# Side-chain swaps in a minibinder for biotin carboxyl carrier protein

The target was the biotin carboxyl carrier protein of acetyl-CoA carboxylase from *Caldisericum exile*.

Target sequence: MRNRDSISKEIKDIVDLAKENGILELNLEIGDLKLHLKFKEGEVLEENINKKPSLPANNIEQNATETKSNVFLVKSPLVGTFYRKPNPNAKPFVEVGDIVEKGQTLCIVETMKIMNEIIAERKGKITKILVEDGAMVEVETPLFEIEEIYED

Starting binder: DRERLIARIRYPRGLSEDELRRQRRVFRRLLRRLIRLFRPYVGDLEEDEVIFVRQISDPEAGRALFNIERGPKGSPFPPFQ

Predicted starting complex, target first:
Amino acid sequence: MRNRDSISKEIKDIVDLAKENGILELNLEIGDLKLHLKFKEGEVLEENINKKPSLPANNIEQNATETKSNVFLVKSPLVGTFYRKPNPNAKPFVEVGDIVEKGQTLCIVETMKIMNEIIAERKGKITKILVEDGAMVEVETPLFEIEEIYED
Amino acid sequence: DRERLIARIRYPRGLSEDELRRQRRVFRRLLRRLIRLFRPYVGDLEEDEVIFVRQISDPEAGRALFNIERGPKGSPFPPFQ
């Protein structure tokens, strides 16, 4: 009935979000729908982002320039239940001390039958797991502390 | 039978830490909208069905991929394409 109108509205919202936030290209496929868009909105992002070049010298220069601080947090993108395992009978995806590769699964955050796989976006070592298996998490809840490992 | 949503994104390379943090917030907003697009597209889930969401971002390449797919509870996550 209005499924096409509803879908068009959602697609428009997605396209607007991408355009307004500096995305350069969006390829979207769902069912038999395929959409490929390129955006030429460099004006806004160059002005905002690059004009503020790494300037907060106060904190970054004190730490980043001297200590090779490369520890970062992996945070939940959604409210949900944190799971360390793909199912109750499996081994955890990762343990403290593990070296993880880019693309490696760290955990799942489940919300209302949506299984969000959380992956490592860079190579690193798991230094802490900050949430207990089965615990509730919210948006931005820290899940892992990872020491990034740079490849030469 | 099985529907899937794939979104491939290019974004600027060489972003600072602050810019990457903002980009991750954008991607969280984008993910929620992609899920919103996907759910009505597939309709009601059966009792033992779930929606799998995979997201990977590569700041060095300035690319991100979102895969959203309906499937049986307990099955492995579908691979990235």

All structures and binding effects here were computed, and none was measured.

## Variant 1

The binder's Ile9 to Arg swap replaced a first-strand residue resting against the target's Ile23 and Leu26, while Glu60 to Arg changed a loop residue with no lasting contact. The result was a large predicted loss, with no reliable placement of the binder. A charge in that hydrophobic spot was the likelier cause, though the swaps were not separated.

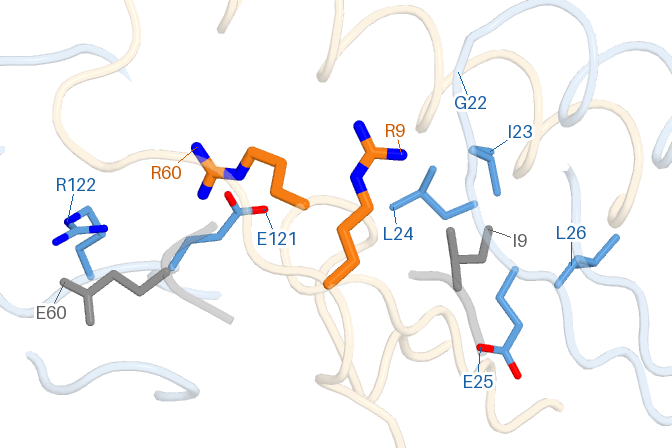
Ile9 to Arg and Glu60 to Arg, overlaid on the earlier pose near target Ile23, Leu26, Glu121 and Arg122, with old side chains gray, new ones orange and target residues blue. Dashes in these pictures mark polar contacts in a single prediction; the discussion ignores those that don't recur across predictions.

## Variant 2

Leu37 to Ile altered a binder helix residue nestled among the target's Ile7, Glu10, Ile11 and Ile14. Glu49 to Arg changed a second-strand residue whose backbone hydrogen-bonded to target Lys113. The pair was expected to reduce affinity sharply, and the binding arrangement became uncertain. Isoleucine's branching may have fitted poorly, or arginine may have repelled the lysine.

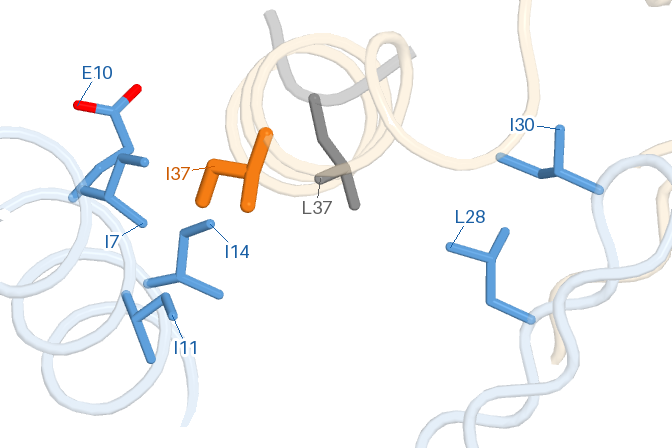
Leu37 to Ile beside target Ile7, Glu10, Ile11 and Ile14.

## Variant 3

Leu37 to Pro revisited that helix position, alongside Tyr41 to Glu, which removed a ring lying against the target's Ile7 and Ile30. This variant was expected to be a much weaker binder. Pro37 reached only target Glu10, and Glu41 held no consistent contact. Both swaps stripped away hydrophobic packing, and proline probably also disturbed the helix.

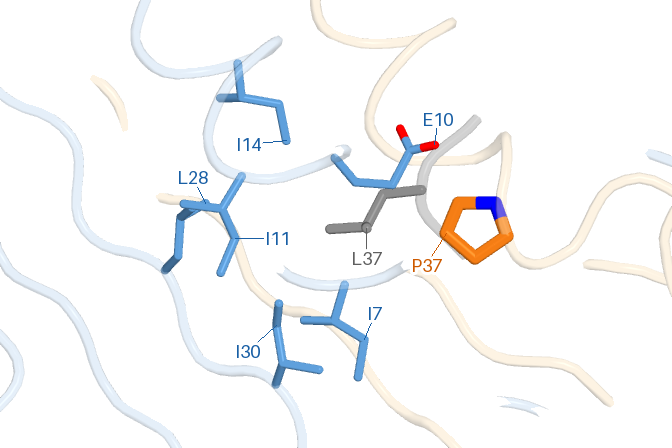
Leu37 to Pro beside target Ile7, Glu10, Ile11 and Ile14.

## Variant 4

Arg28 to Gln replaced a binder helix residue that touched the target's Pro77 and Val139 and formed a salt bridge with Glu140. Leu31 to Glu changed one that grazed target Asn116. Predicted affinity hardly moved, and the working design stayed. Glu31 still grazed Asn116, while Gln28 kept only Pro77, suggesting that the salt bridge was dispensable.

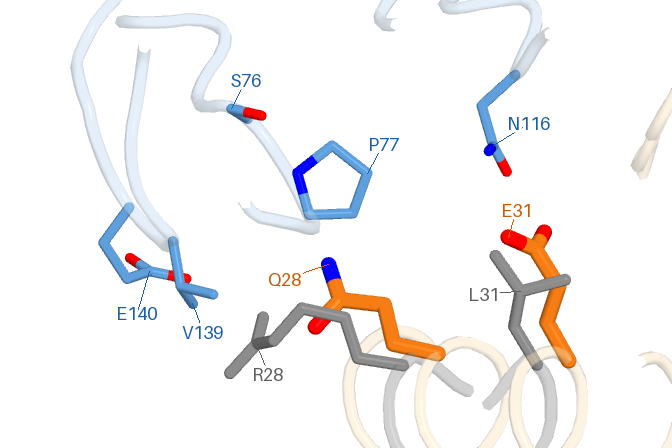
Arg28 to Gln and Leu31 to Glu near target Pro77, Asn116, Val139 and Glu140.

## Variant 5

Arg4 to Phe changed a binder loop residue that skimmed the target's Glu29, Ile30 and Gly31. Glu47 to Ala shortened another, whose backbone bonded to target Lys113. No clear gain or loss was predicted. Phe4 settled against Glu29, while Ala47 only brushed Lys113. These small changes may have offset each other, or mattered little.

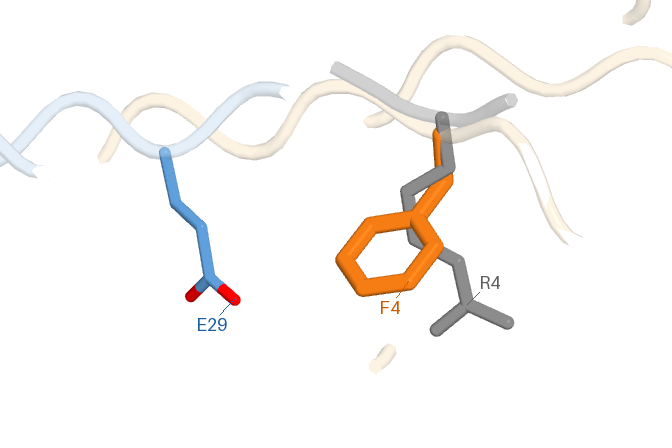
Arg4 to Phe beside target Glu29.

## Variant 6

Arg4 to Glu reversed a charge near the target's Glu29, and Glu49 to Arg again altered a backbone partner of target Lys113. A large predicted loss followed, leaving no dependable model of the complex. Both swaps could have brought like charges together. Sharing Arg49 with variant 2 made that residue a suspect, although it was never tested alone.

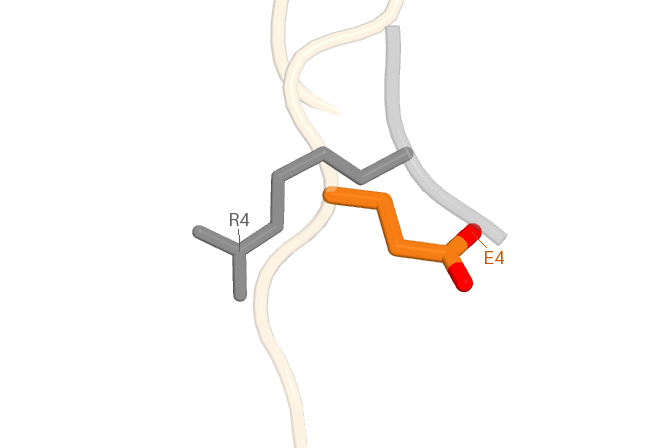
Arg4 to Glu overlaid on the earlier pose, with no target residue near enough to draw.

## Variant 7

Both swaps lay in the binder's second strand. Ile51 to Val trimmed a residue that leaned on target Ile114 and paired its backbone with Lys113 and Met115. Arg54 to Tyr removed a salt bridge to target Glu117. Together they were expected to reduce affinity greatly, and the binder could not be positioned with confidence. Reduced packing, the missing charge or both may have loosened the strand pairing.

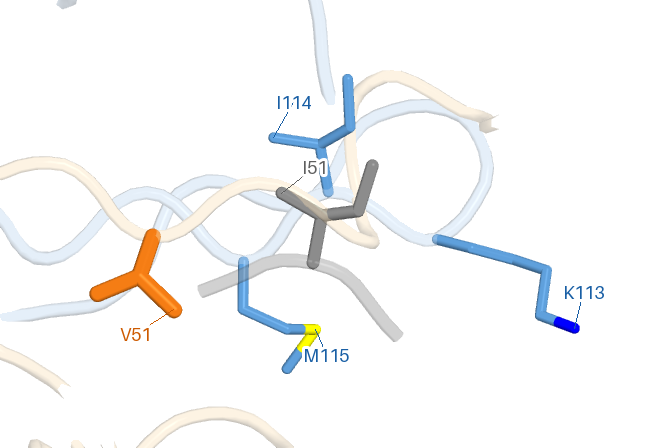
Ile51 to Val, overlaid on the earlier pose beside target Lys113, Ile114 and Met115.

## Variant 8

Leu30 to Ser replaced a binder helix residue packed against target Leu17, and Ser57 to His enlarged a strand residue just within reach of target Glu121. A far weaker binder was expected, with no trustworthy docking. Small, polar serine probably could not cover Leu17, though histidine may also have contributed.

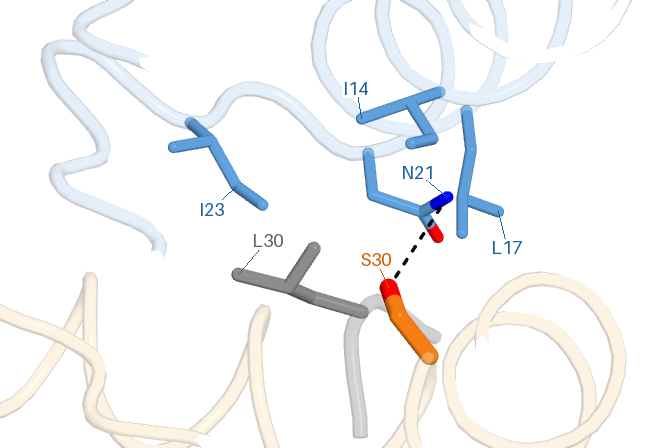
Leu30 to Ser near target Ile14, Leu17, Asn21 and Ile23.

## Variant 9

Arg28 to Met removed the charge facing target Glu140. Glu46 to Phe put a ring on a loop residue whose backbone bonded to target Lys113. The predicted loss was large. Phe46 kept that bond and packed on Lys113, but the binder shifted, with Met28 meeting target Leu78, Ile114 and Asn116. Binder Leu5 and Ile35 lost their hydrophobic partners. Since Gln28 had been tolerated, the new greasy side chains favoring another pose seemed a better explanation than the missing salt bridge.

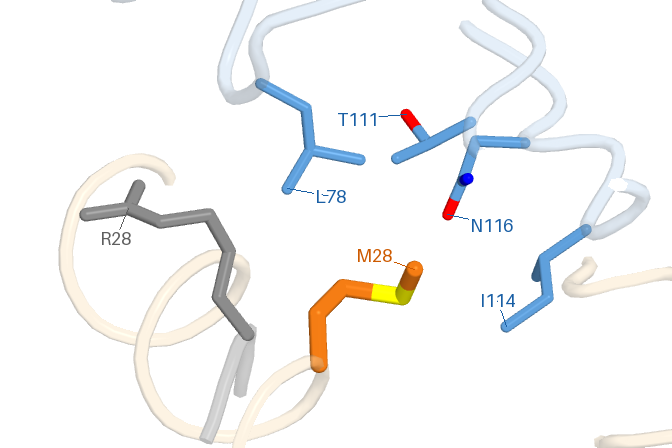
Arg28 to Met near target Leu78, Ile114 and Asn116, with the old binder overlaid on the variant's pose.

## Variant 10

Arg8 to His changed a first-strand residue with a backbone bond to target Asn27 and a salt bridge to Glu29. Gln23 to Leu changed a helix residue that brushed target Asn21. Affinity was expected to stay about level. Leu23 made no regular contact, and His8 kept only the backbone bond, which was apparently the more important interaction.

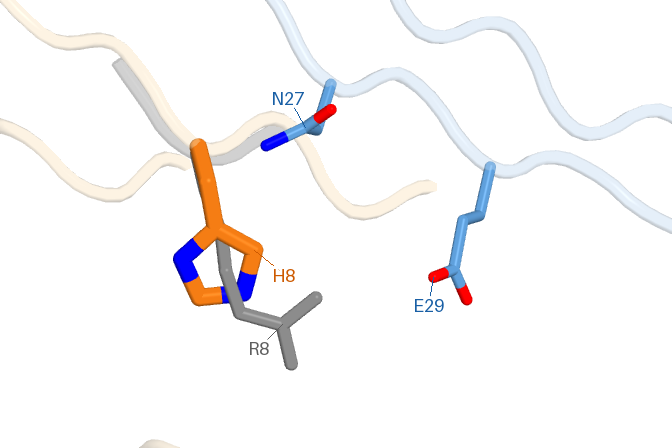
Arg8 to His beside target Asn27 and Glu29.

## Variant 11

Ile9 to Val shortened the side chain facing target Ile23 and Leu26, while Arg28 to Lys changed the partner of target Pro77, Val139 and Glu140. The variant was expected to bind about as well as the working design, still the starting sequence. Val9 retained Ile23, and Lys28 retained Pro77 and the Glu140 salt bridge. Preserving each position's chemistry probably sufficed.

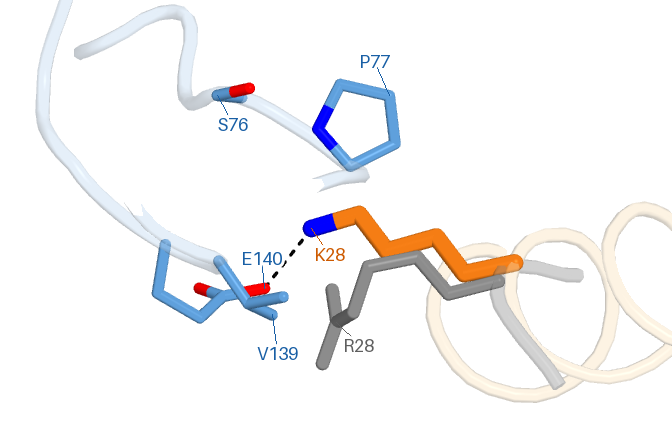
Arg28 to Lys near target Pro77, Val139 and Glu140.

## Variant 12

Pro40 to Leu replaced a binder helix residue without a persistent target contact. Glu47 to Asp shortened a loop residue whose backbone bonded to target Lys113. This brought a predicted gain, and both swaps entered the working design.

Leu40 packed against target Ser6 and Ile7, while binder Tyr41 let go of Ile7. Asp47 only skimmed Lys113, and binder Ser57 gained a backbone bond to target Glu121. Leucine plausibly helped by covering more surface and suiting a helix better than proline, but its share was not isolated.

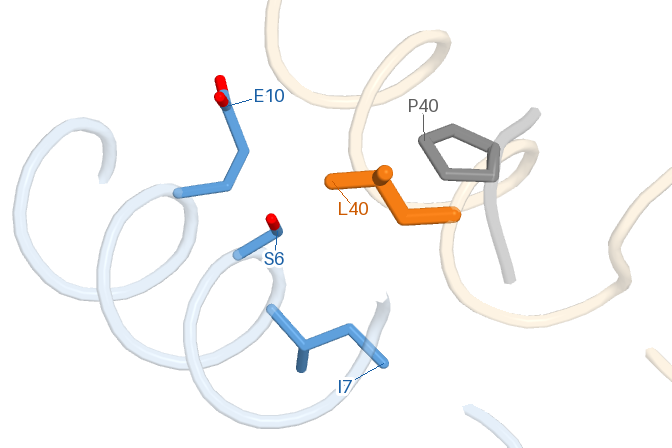
Pro40 to Leu beside target Ser6, Ile7 and Glu10.

## Variant 13

Ile56 to Arg changed a second-strand residue then touching target Lys102 and Ile119. Lys73 to Arg changed a loop residue with no stable partner. The pair was expected to enhance affinity, and both swaps were carried forward.

Arg56 kept only Ile119, while Arg73 formed a salt bridge with target Glu110. The backbones of binder Gly74 and Asp47 bonded to target Asn87 and Lys113, respectively. The Ser57 bond disappeared, as did binder Asp58's salt bridge to Lys102. Firmer anchoring of the loops may have outweighed those losses.

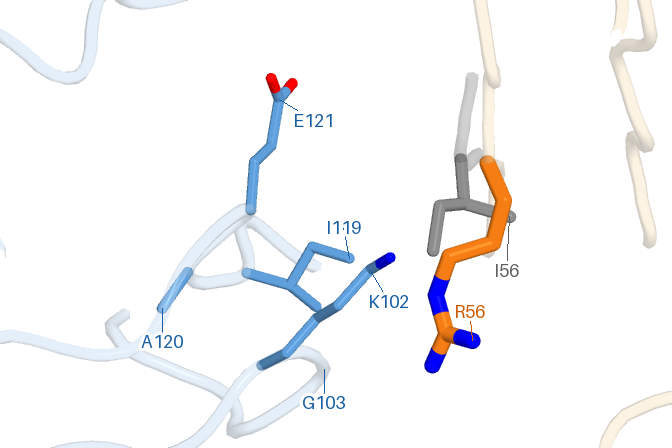
Ile56 to Arg near target Lys102, Ile119 and Glu121.

## Variant 14

Ile9 to Leu reshaped the side chain against target Ile23 and Leu26, and Pro72 to Leu changed a third-strand residue without a regular contact. Predicted binding was essentially unchanged, so neither was kept. Leu9 held both partners and Leu72 found none. As with valine, position 9 seemed to accept a similar aliphatic residue.

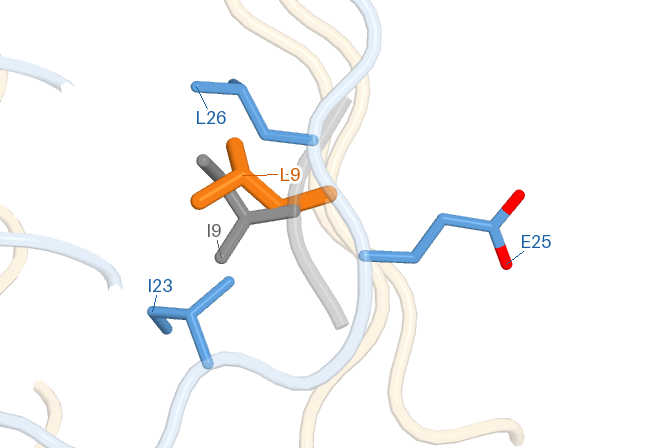
Ile9 to Leu beside target Ile23, Glu25 and Leu26.

## Variant 15

Leu5 to His replaced a first-strand residue packed against target Leu28 and Ile30. Tyr41 to His changed a ring now resting on target Ile30 and Gly31. These swaps were expected to reduce affinity. His41 kept its partners, but His5 lost Leu28, and binder Phe38 left Ile30. Despite new contacts from binder Leu30, Leu37 and Leu40, the more polar histidines probably suited this hydrophobic patch less well.

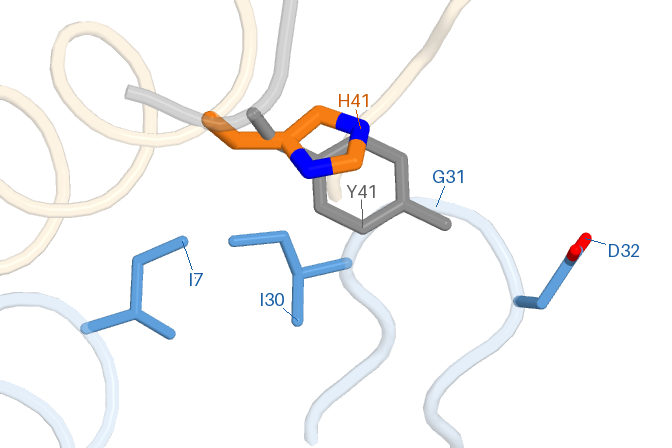
Tyr41 to His near target Ile7, Ile30, Gly31 and Asp32.

## Variant 16

Tyr11 to Phe removed a hydroxyl from a loop residue that grazed target Leu24. Gly74 to Lys added a side chain where the binder's backbone bonded to target Asn87. The variant was expected to be a weaker binder. Phe11 still grazed Leu24, but the Asn87 bond vanished, although binder Asp58 regained its salt bridge to target Lys102. The loop may have needed glycine's backbone freedom.

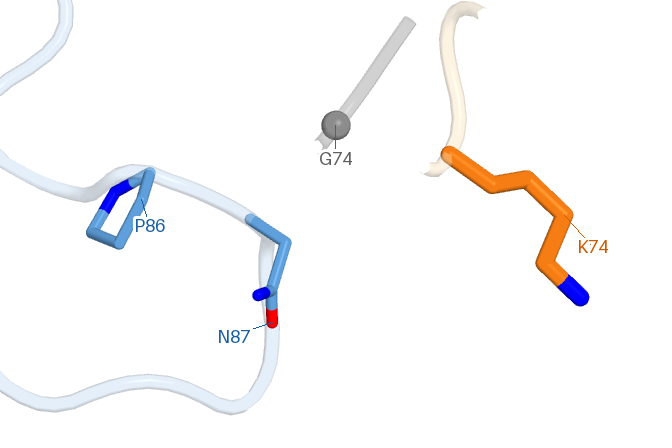
Gly74 to Lys near target Pro86 and Asn87.

## What the predictions favor

Variant 13 was the best design overall, carrying Pro40 to Leu, Glu47 to Asp, Ile56 to Arg and Lys73 to Arg. It was expected to be a stronger binder than the start, and its interface was modelled with confidence.

Final binder: DRERLIARIRYPRGLSEDELRRQRRVFRRLLRRLIRLFRLYVGDLEDDEVIFVRQRSDPEAGRALFNIERGPRGSPFPPFQ

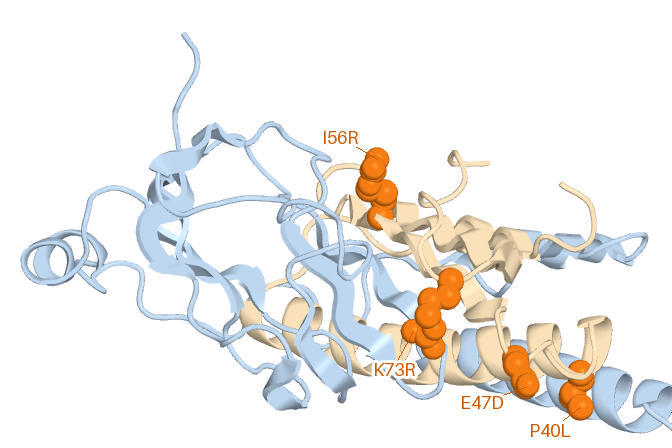
The final complex, with the target pale blue, the binder pale orange and side chains that differ from the start as orange spheres.

The modelled interface rested on backbone pairing, joining binder residues 6, 8 and 10 to the target's Leu24–Glu29 strand, and residues 51 and 53 to its Lys113–Glu117 stretch. The predictions favored hydrophobic side chains around these pairings and along the helix: Leu5, an aliphatic residue at 9, Leu30, Leu37, Leu40 and Ile51. They also favored keeping Tyr41 near target Ile30, Arg54 opposite Glu117, Arg73 opposite Glu110 and Gly74 beside Asn87. The salt bridges from binder positions 8 and 28 appeared optional.

Because swaps came in pairs, individual blame remained an inference. The predictions argued against polar or charged residues on the hydrophobic patches, proline or isoleucine at 37, arginine at 49 near target Lys113, and combining Met28 with Phe46.